Designing an antibody Fv against Haloferax ferredoxin

The target is ferredoxin from Haloferax: MFEIEIDRDACDGIFACLTRDERFIEDDDGLATVDPNAAGVVSVSRDGDRVVATVDGDIDDANLAAKACPPNAIVIREAET

The starting Fv, with VH and VL each numbered sequentially: VH: QVQLQQSGPGLVKPSGTLSLTCAVSGASPSSGYIGSWVRQSPGRGLEWIGGILNRGRTKYSPSLKSRVTMSVDQPKNQFSLHLTSVTAADTAVYYCARQEDYSAYWGQGTLVTVSS VL: DIQLTQSPSSLSVSVGDRVTITCRASQAIKKNLAWYQQKPGKAPKLLLYAVSNLQSGVPSRFSGSGSGTDFTLTISSLQPEDFATYYCQHGLWRMFFGGGTKVEIK

Backbone model:
Amino acid sequence: MFEIEIDRDACDGIFACLTRDERFIEDDDGLATVDPNAAGVVSVSRDGDRVVATVDGDIDDANLAAKACPPNAIVIREAET
Amino acid sequence: QVQLQQSGPGLVKPSGTLSLTCAVSGASPSSGYIGSWVRQSPGRGLEWIGGILNRGRTKYSPSLKSRVTMSVDQPKNQFSLHLTSVTAADTAVYYCARQEDYSAYWGQGTLVTVSS
Amino acid sequence: DIQLTQSPSSLSVSVGDRVTITCRASQAIKKNLAWYQQKPGKAPKLLLYAVSNLQSGVPSRFSGSGSGTDFTLTISSLQPEDFATYYCQHGLWRMFFGGGTKVEIK
């Protein structure tokens, strides 16, 4: 299980994440968020400019999405085994 | 260098289907990108029609969603637009665009006229 | 959906003038605001992305600023090749365009 954290203040809306990991979607403000209905997504929460999703699934695409984001708006945190 | 070349007929009869293809050269067909279609007319300016990811996921303008389909042909490095049940209101210059990270590349534009 | 309102709709200016074009969004957006230049018979050309970043090959006389709902494109000293229509644009996946600002020779 892992977490996806998105800093909406850092996000520039280029959607490099969406092209690498389709669990990412565009919200109504044109910024990245995580689809709560996507496979493996356990929860999605937002507090201001911070989006946190808990995911039970493939971490590799999420790491590619985070690496592709030039402003480093996306952080991937692995949970303990 | 990335180039987008548009093809497709410039004249379509009312109630027919508008079909355009965008062929991409100088970029990988497997890299992450968004392929988009945008049209421009004097009365409506620039209007987004829809977009397609290189993996085939699509999103369409709500006002056109019932009449639009898009597809990608990865081996040919192409993506296409189909707009059904056209009327004179669909007469416009149609552009394809490829957005990859911070870069945006546009096709040359195709004037499509809907007329008998 | 977001509406982008550009002002002015047209400008009549001379070479060497400082040109300022504004774009107002109907709701707050973060930094996902681009500026395009379009000349007659040509496709739009990306000038700036993420509010203030110049696209490769774009002269430094172009600059952008703003946040929230209010954004500005500035040409510090207009050149003959800068007579064109300028559009602001929000979104990448879903694209929203302003109505355009035509910059004409006085």
């Amino acid at each position: 299980m892992f977490e996806i954290e998105i800093d909406r203040d850092a996000c520039d809306g280029i959607f490099a994440c969406l092209t690498r990991d389709e669990r990412f979607i565009e919200d109504d403000d044109g910024l990245a968020t995580v689809d709560p209905n996507a496979a493996g997504v356990v929860s999605v929460s937002r507090d201001g400019d911070r989006v946190v999703a808990t995911v039970d699934g493939d971490i590799d695409d999420a790491n590619l999405a985070a690496k592709a984001c030039p402003p480093n708006a996306i952080v991937i945190r692995e949970a303990e085994t | 260098q990335v180039q987008l070349q548009q093809s497709g007929p410039g004249l379509v009869k009312p109630s027919g289907t508008l079909s355009l293809t965008c062929a991409v050269s100088g970029a990988s067909p497997s890299s992450g990108y968004i392929g988009s279609w945008v049209r421009q007319s004097p009365g409506r300016g620039l209007e987004w029609i829809g977009g397609i990811l290189n993996r085939g996921r699509t999103k369409y303008s709500p006002s056109l969603k019932s009449r639009v389909t898009m597809s990608v042909d990865q081996p040919k490095n192409q993506f296409s637009l189909h707009l059904t049940s056209v009327t004179a209101a669909d007469t416009a210059v149609y552009y394809c665009a490829r957005q990859e990270d911070y870069s945006a590349y546009w096709g040359q534009g195709t004037l499509v006229t809907v007329s008998s | 959906d977001i509406q982008l309102t550009q002002s002015p709709s047209s400008l009549s200016v001379s070479v060497g003038d400082r040109v300022t074009i504004t774009c107002r969004a109907s709701q707050a957006i973060k930094k996902n605001l681009a500026w395009y230049q379009q000349k007659p018979g040509k496709a739009p050309k990306l000038l700036l992305y993420a509010v203030s970043n110049l696209q490769s090959g774009v002269p430094s006389r172009f600059s952008g600023s703003g946040s929230g709902t209010d954004f500005t494109l500035t040409i510090s000293s207009l050149q003959p090749e800068d007579f064109a229509t300028y559009y602001c644009q929000h979104g990448l996946w879903r694209m929203f365009f302003g109505g355009g600002t035509k910059v004409e020779i006085k």

Nothing here is measured: every structure and every effect on binding is a computed prediction.

Problem: What happens when the starting design takes the mutation VL L92N, in CDR-L3?

Solution: The predicted effect is strongly positive. The starting Fv has no reliable placement on the target, whereas in this variant VL N92 rests against target I14. A smaller, polar side chain may suit this loop better than leucine, though there are no dependable earlier contacts to compare. This becomes the best design so far.

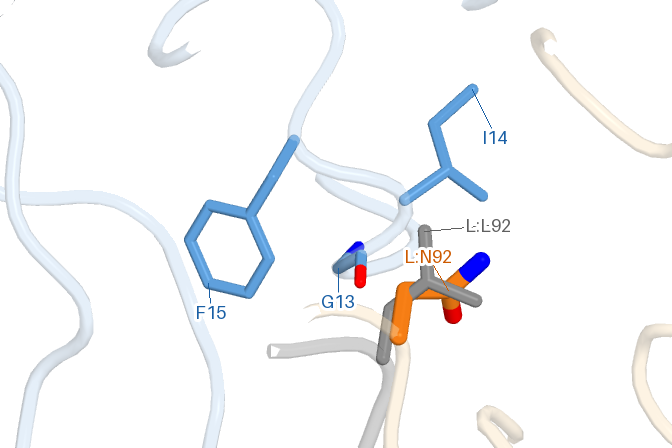
VL L92N beside target G13, I14 and F15, with the old side chain gray, the new one orange and target residues blue. These views use one predicted model apiece and draw its polar contacts as dashes; the discussion ignores those that don't recur across predictions.

Problem: With VL N92 in place, what does VH Y102F do in CDR-H3?

Solution: Predicted affinity decreases. Tyrosine lies against target I14 and P70 and hydrogen-bonds to target D12. Phenylalanine keeps the packing but has no hydroxyl for the bond. That loss may contribute, although it need not be the whole explanation. VH Y102 stays.

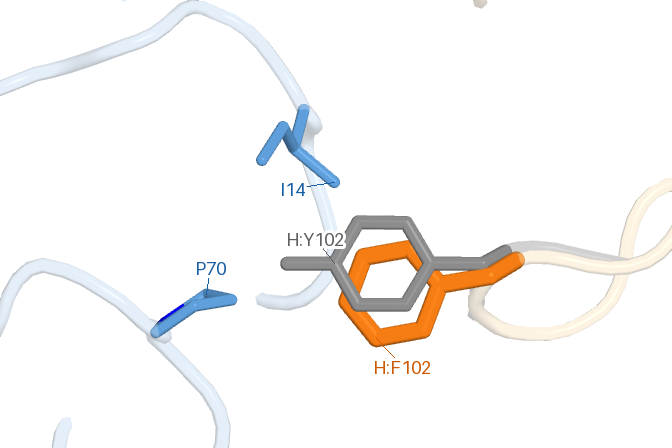
VH Y102F near target I14 and P70, with the old binder overlaid on the new pose.

Problem: How does the design respond to VL N32Y, in CDR-L1?

Solution: The modelled interaction gets weaker. Asparagine hydrogen-bonds to the backbone of target G13, while tyrosine only grazes target D12. The large ring seems to find no useful fit in exchange, and the mutation is dropped.

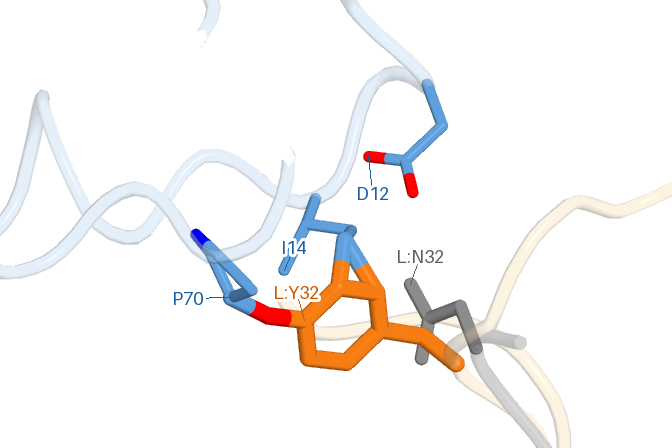
VL N32Y near target D12, I14 and P70, with the old binder overlaid on the new pose.

Problem: What follows from VH L53T, in CDR-H2?

Solution: This is predicted to improve binding greatly. Leucine leans on target L18, and threonine instead meets T19 in the same helix. Elsewhere, VH R57 gains a hydrogen bond to the backbone of target L18, and VL N92 gains one to that of target I14. VL K30 trades a bond to the target's R8 backbone for a salt bridge with its D9. The shorter side chain may let the whole Fv settle more favorably. The best design so far now carries VH T53 and VL N92.

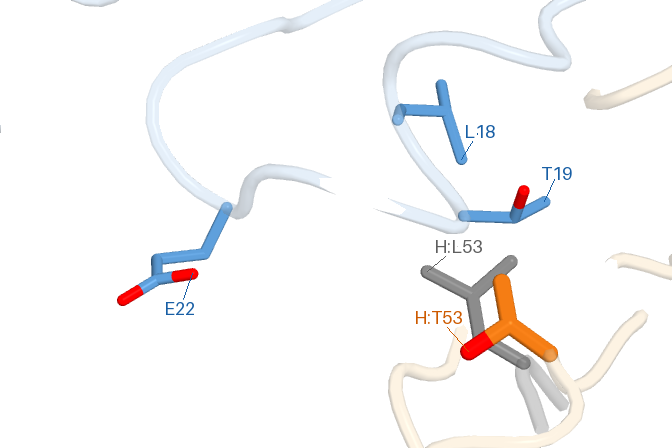
VH L53T with target L18, T19 and E22.

Problem: Next comes VL W93F, in CDR-L3. What is the effect?

Solution: Predicted affinity decreases sharply. Tryptophan spans target F15, L18 and E26, but phenylalanine reaches only L18. VH R57 also loses its packing and backbone bond with target L18, while VH R55 picks up contact with target E22. This patch apparently needs the broad indole ring, so VL W93 is retained.

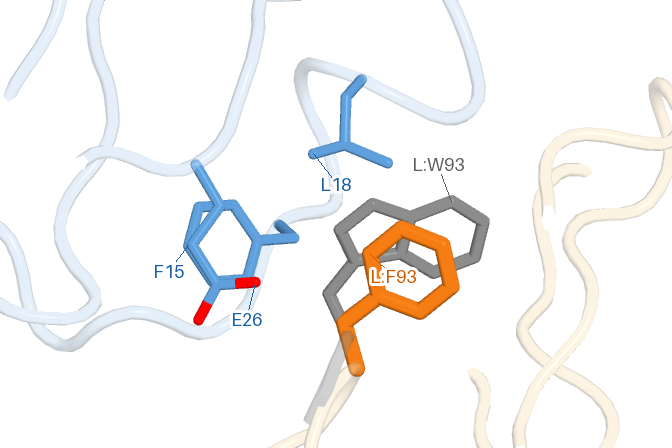
VL W93F with target F15, L18 and E26.

Problem: What about VH G32K, in CDR-H1?

Solution: The mutation is predicted to be harmful. Glycine just brushes target T19 and R20, whereas lysine presses against R20. The added contact puts one positive side chain beside another, which may explain the cost. Glycine stays.

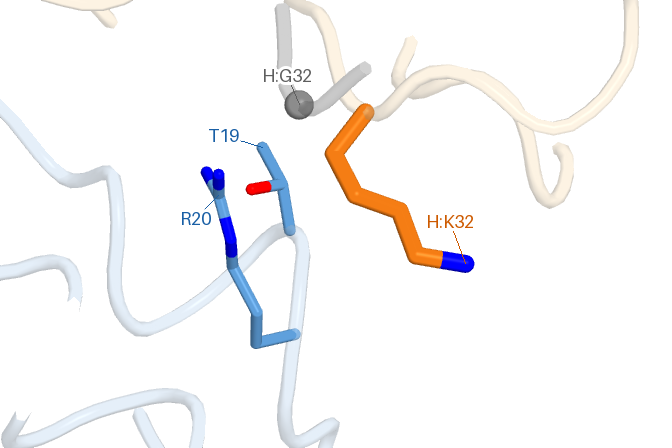
VH G32K with target T19 and R20.

Problem: How does VH R57Q, in CDR-H2, fare?

Solution: It is predicted to impair binding. Arginine hydrogen-bonds to the backbone of target L18, E22 and F24 and lies along L18 and E22. Glutamine keeps only the packing on E22, probably because it lacks the reach and the spread of hydrogen-bond donors that arginine offers to backbone carbonyls. The variant is set aside.

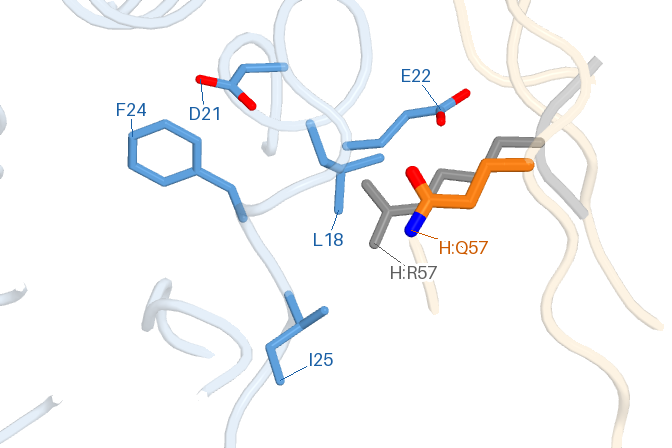
VH R57Q with target L18, D21, E22, F24 and I25.

Problem: Back in CDR-L1, what does VL N32D do?

Solution: The modelled interaction gets much weaker. In the best design so far, asparagine bonds to the backbone of target D12 and G13. Aspartate makes only glancing contact with them, and VL R94 loses touch with target E26. Since the two side chains are nearly the same shape, a likely cause is the negative charge brought close to target D12. The mutation is not kept.

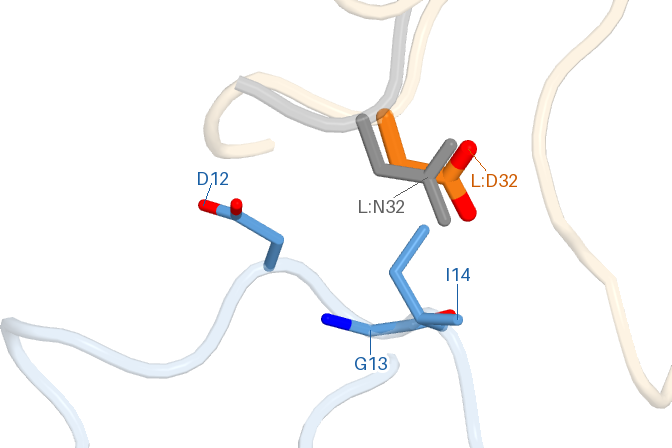
VL N32D with target D12, G13 and I14.

Problem: And if CDR-L3 receives VL N92I?

Solution: The predicted effect is strongly negative. Isoleucine still touches target I14 but loses asparagine's hydrogen bond to its backbone. VH R57 stops packing against target L18, VH D101 leaves target P70, and the salt bridge from VL K30 to target D9 breaks. Together with the original leucine, this suggests that the position suits a small polar amide better than a hydrocarbon. VL N92 remains.

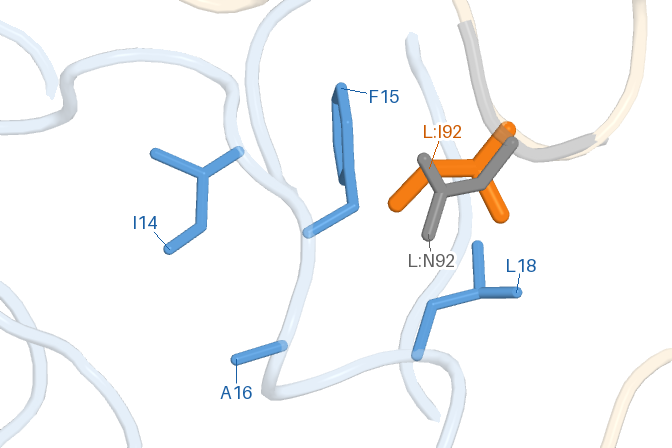
VL N92I near target I14, F15, A16 and L18, with the old binder overlaid on the new pose.

Problem: What is the result of VH Y102M, in CDR-H3?

Solution: Predicted affinity is about the same. Methionine keeps the packing against target I14 and P70 but loses all of tyrosine's contact with target D12. VH D101 exchanges its contact with target P70 for a salt bridge to target R20, VH I34 reaches target T19, and VL K30 bonds to the target's R8 backbone. Meanwhile, VH R57 loses part of its hold on target L18 and E22.

Phenylalanine, tried on an earlier design, also lacked the bond to target D12, so losing it is not always costly. Flexible methionine may permit compensating shifts that a rigid ring does not. With no clear gain, tyrosine stays.

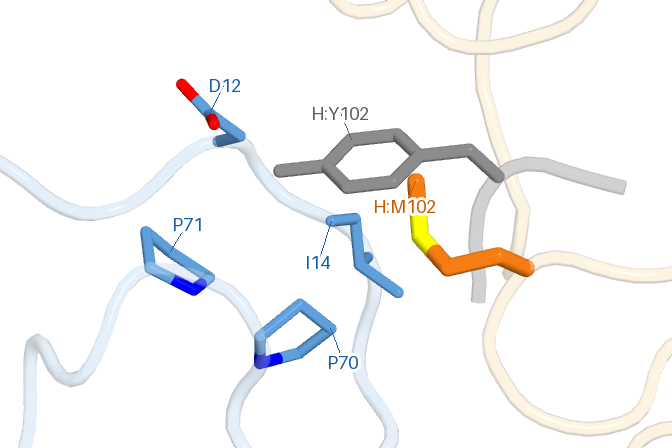
VH Y102M with target D12, I14, P70 and P71.

Problem: What does VH R55K change in CDR-H2?

Solution: It is predicted to be harmless, though no improvement. Both side chains hydrogen-bond to the backbone of target R20 and form a salt bridge with target D61. Only arginine's packing against R20 is lost, so a long, positive donor seems to be what matters. VH R55 is kept.

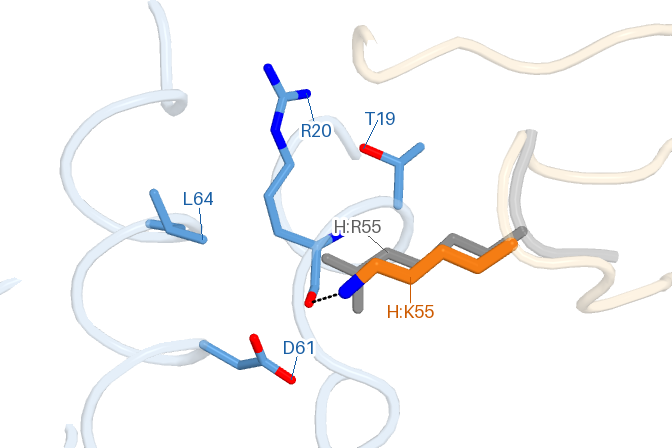
VH R55K with target T19, R20, D61 and L64.

Problem: How does the Fv behave with VH R57G?

Solution: Predicted affinity decreases. Glycine makes no lasting contact, giving up arginine's interactions with target L18, E22 and F24. VL N92 also loses its bond to the target's I14 backbone. VL K30 gains a backbone bond to target R8 and a salt bridge to target D49, but these do not make up the difference. As with glutamine, arginine's backbone bonds appear hard to replace, and VH R57 stays.

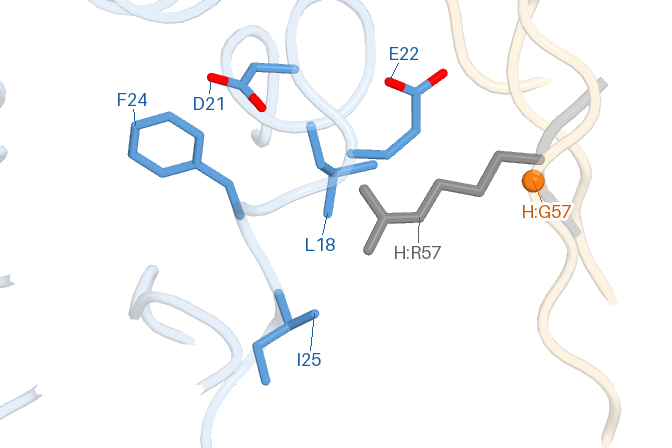
VH R57G with target L18, D21, E22, F24 and I25.

Problem: What comes of VL N32V, in CDR-L1?

Solution: The mutation is predicted to be helpful. Valine gives up the bonds to the backbone of target D12 and G13 and nestles against target L31. VL K30 gains a salt bridge with target D49, VL K31 bonds to the target's D9 backbone, and VL N92 moves its backbone bond from target I14 to G13.

Asparagine's hydrogen bonds are therefore dispensable. A compact hydrophobic group seems to offer a fit that bulky tyrosine and charged aspartate do not. VL V32 joins the best design so far.

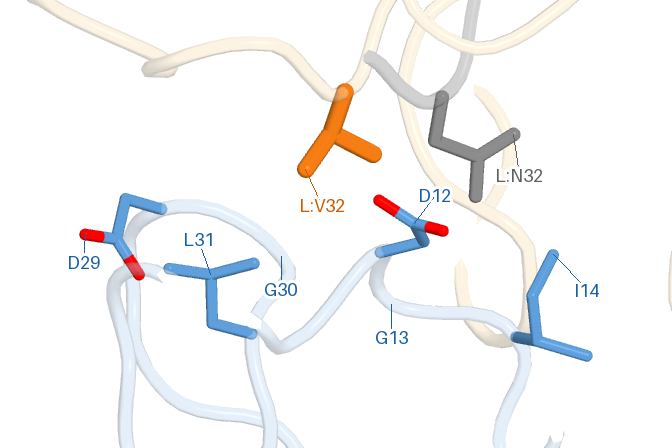
VL N32V with target D12, G13, I14, D29, G30 and L31.

Problem: On this background, what does VL A50I do in CDR-L2?

Solution: The predicted effect is neutral. Alanine scarcely reaches target D12, while isoleucine packs against it. VL K31 gains a bond to the target's C11 backbone, but VL K30 comes near the like charge of target R8. These changes may cancel, and an aspartate offers a hydrocarbon little in any case. Alanine is retained.

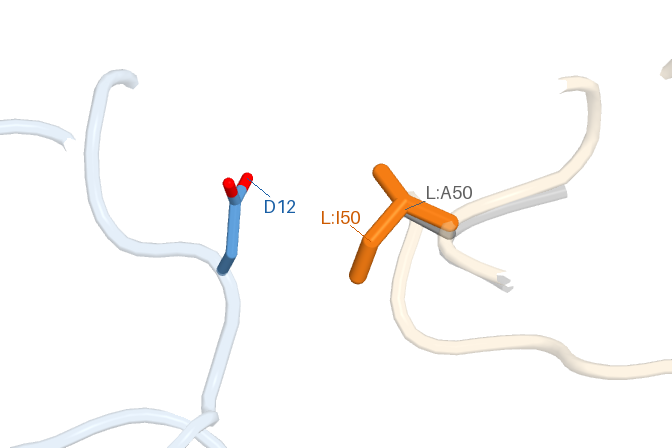
VL A50I with target D12.

Problem: What is the effect of VL I29L, in CDR-L1?

Solution: The modelled interaction is essentially unchanged. Isoleucine only skims target D29, and leucine has no consistent contact, so this position seems to contribute little directly. Isoleucine stays.

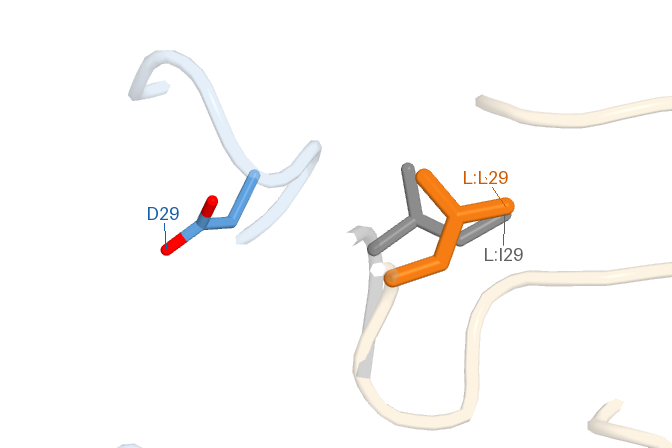
VL I29L with target D29.

The best design overall carries VH L53T, VL N32V and VL L92N. It has a confidently modelled interface and is predicted to bind far better than the starting Fv.

Its sequence is: VH: QVQLQQSGPGLVKPSGTLSLTCAVSGASPSSGYIGSWVRQSPGRGLEWIGGITNRGRTKYSPSLKSRVTMSVDQPKNQFSLHLTSVTAADTAVYYCARQEDYSAYWGQGTLVTVSS VL: DIQLTQSPSSLSVSVGDRVTITCRASQAIKKVLAWYQQKPGKAPKLLLYAVSNLQSGVPSRFSGSGSGTDFTLTISSLQPEDFATYYCQHGNWRMFFGGGTKVEIK

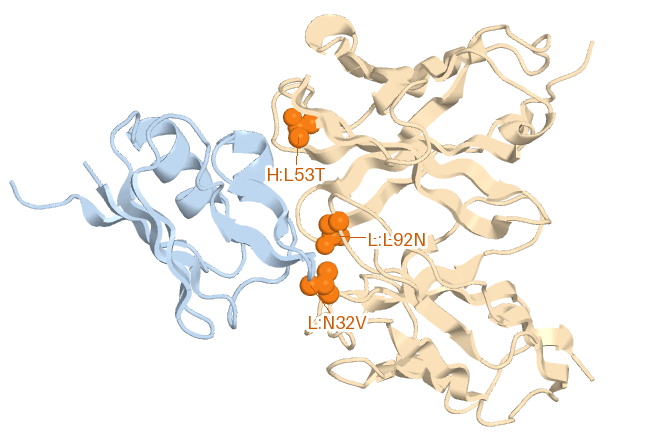
The final complex, with the target pale blue, the binder pale orange and side chains that differ from the start as orange spheres.

What, then, does this ferredoxin want from a binder? The predictions favor hydrogen-bond donors aimed at its exposed backbone: arginine at VH 57 for target L18, E22 and F24, and asparagine at VL 92 for the target's G13–I14 loop. They also favor positive side chains facing its acidic residues, with arginine or lysine at VH 55 for target D61. VL K30 pairs with target D9 and D49, and VL K31 with target D12, though neither lysine was varied.

For packing, the predictions favor a broad tryptophan at VL 93 across target F15, L18 and E26, and tyrosine or methionine at VH 102 against target I14 and P70. Compact side chains do best at VH 53, where threonine meets target T19, and at VL 32, where valine meets target L31.

They argue against an acid or a bulky ring at VL 32, leucine or isoleucine at VL 92, lysine at VH 32 beside target R20, phenylalanine at VL 93 or VH 102, and glutamine or glycine at VH 57.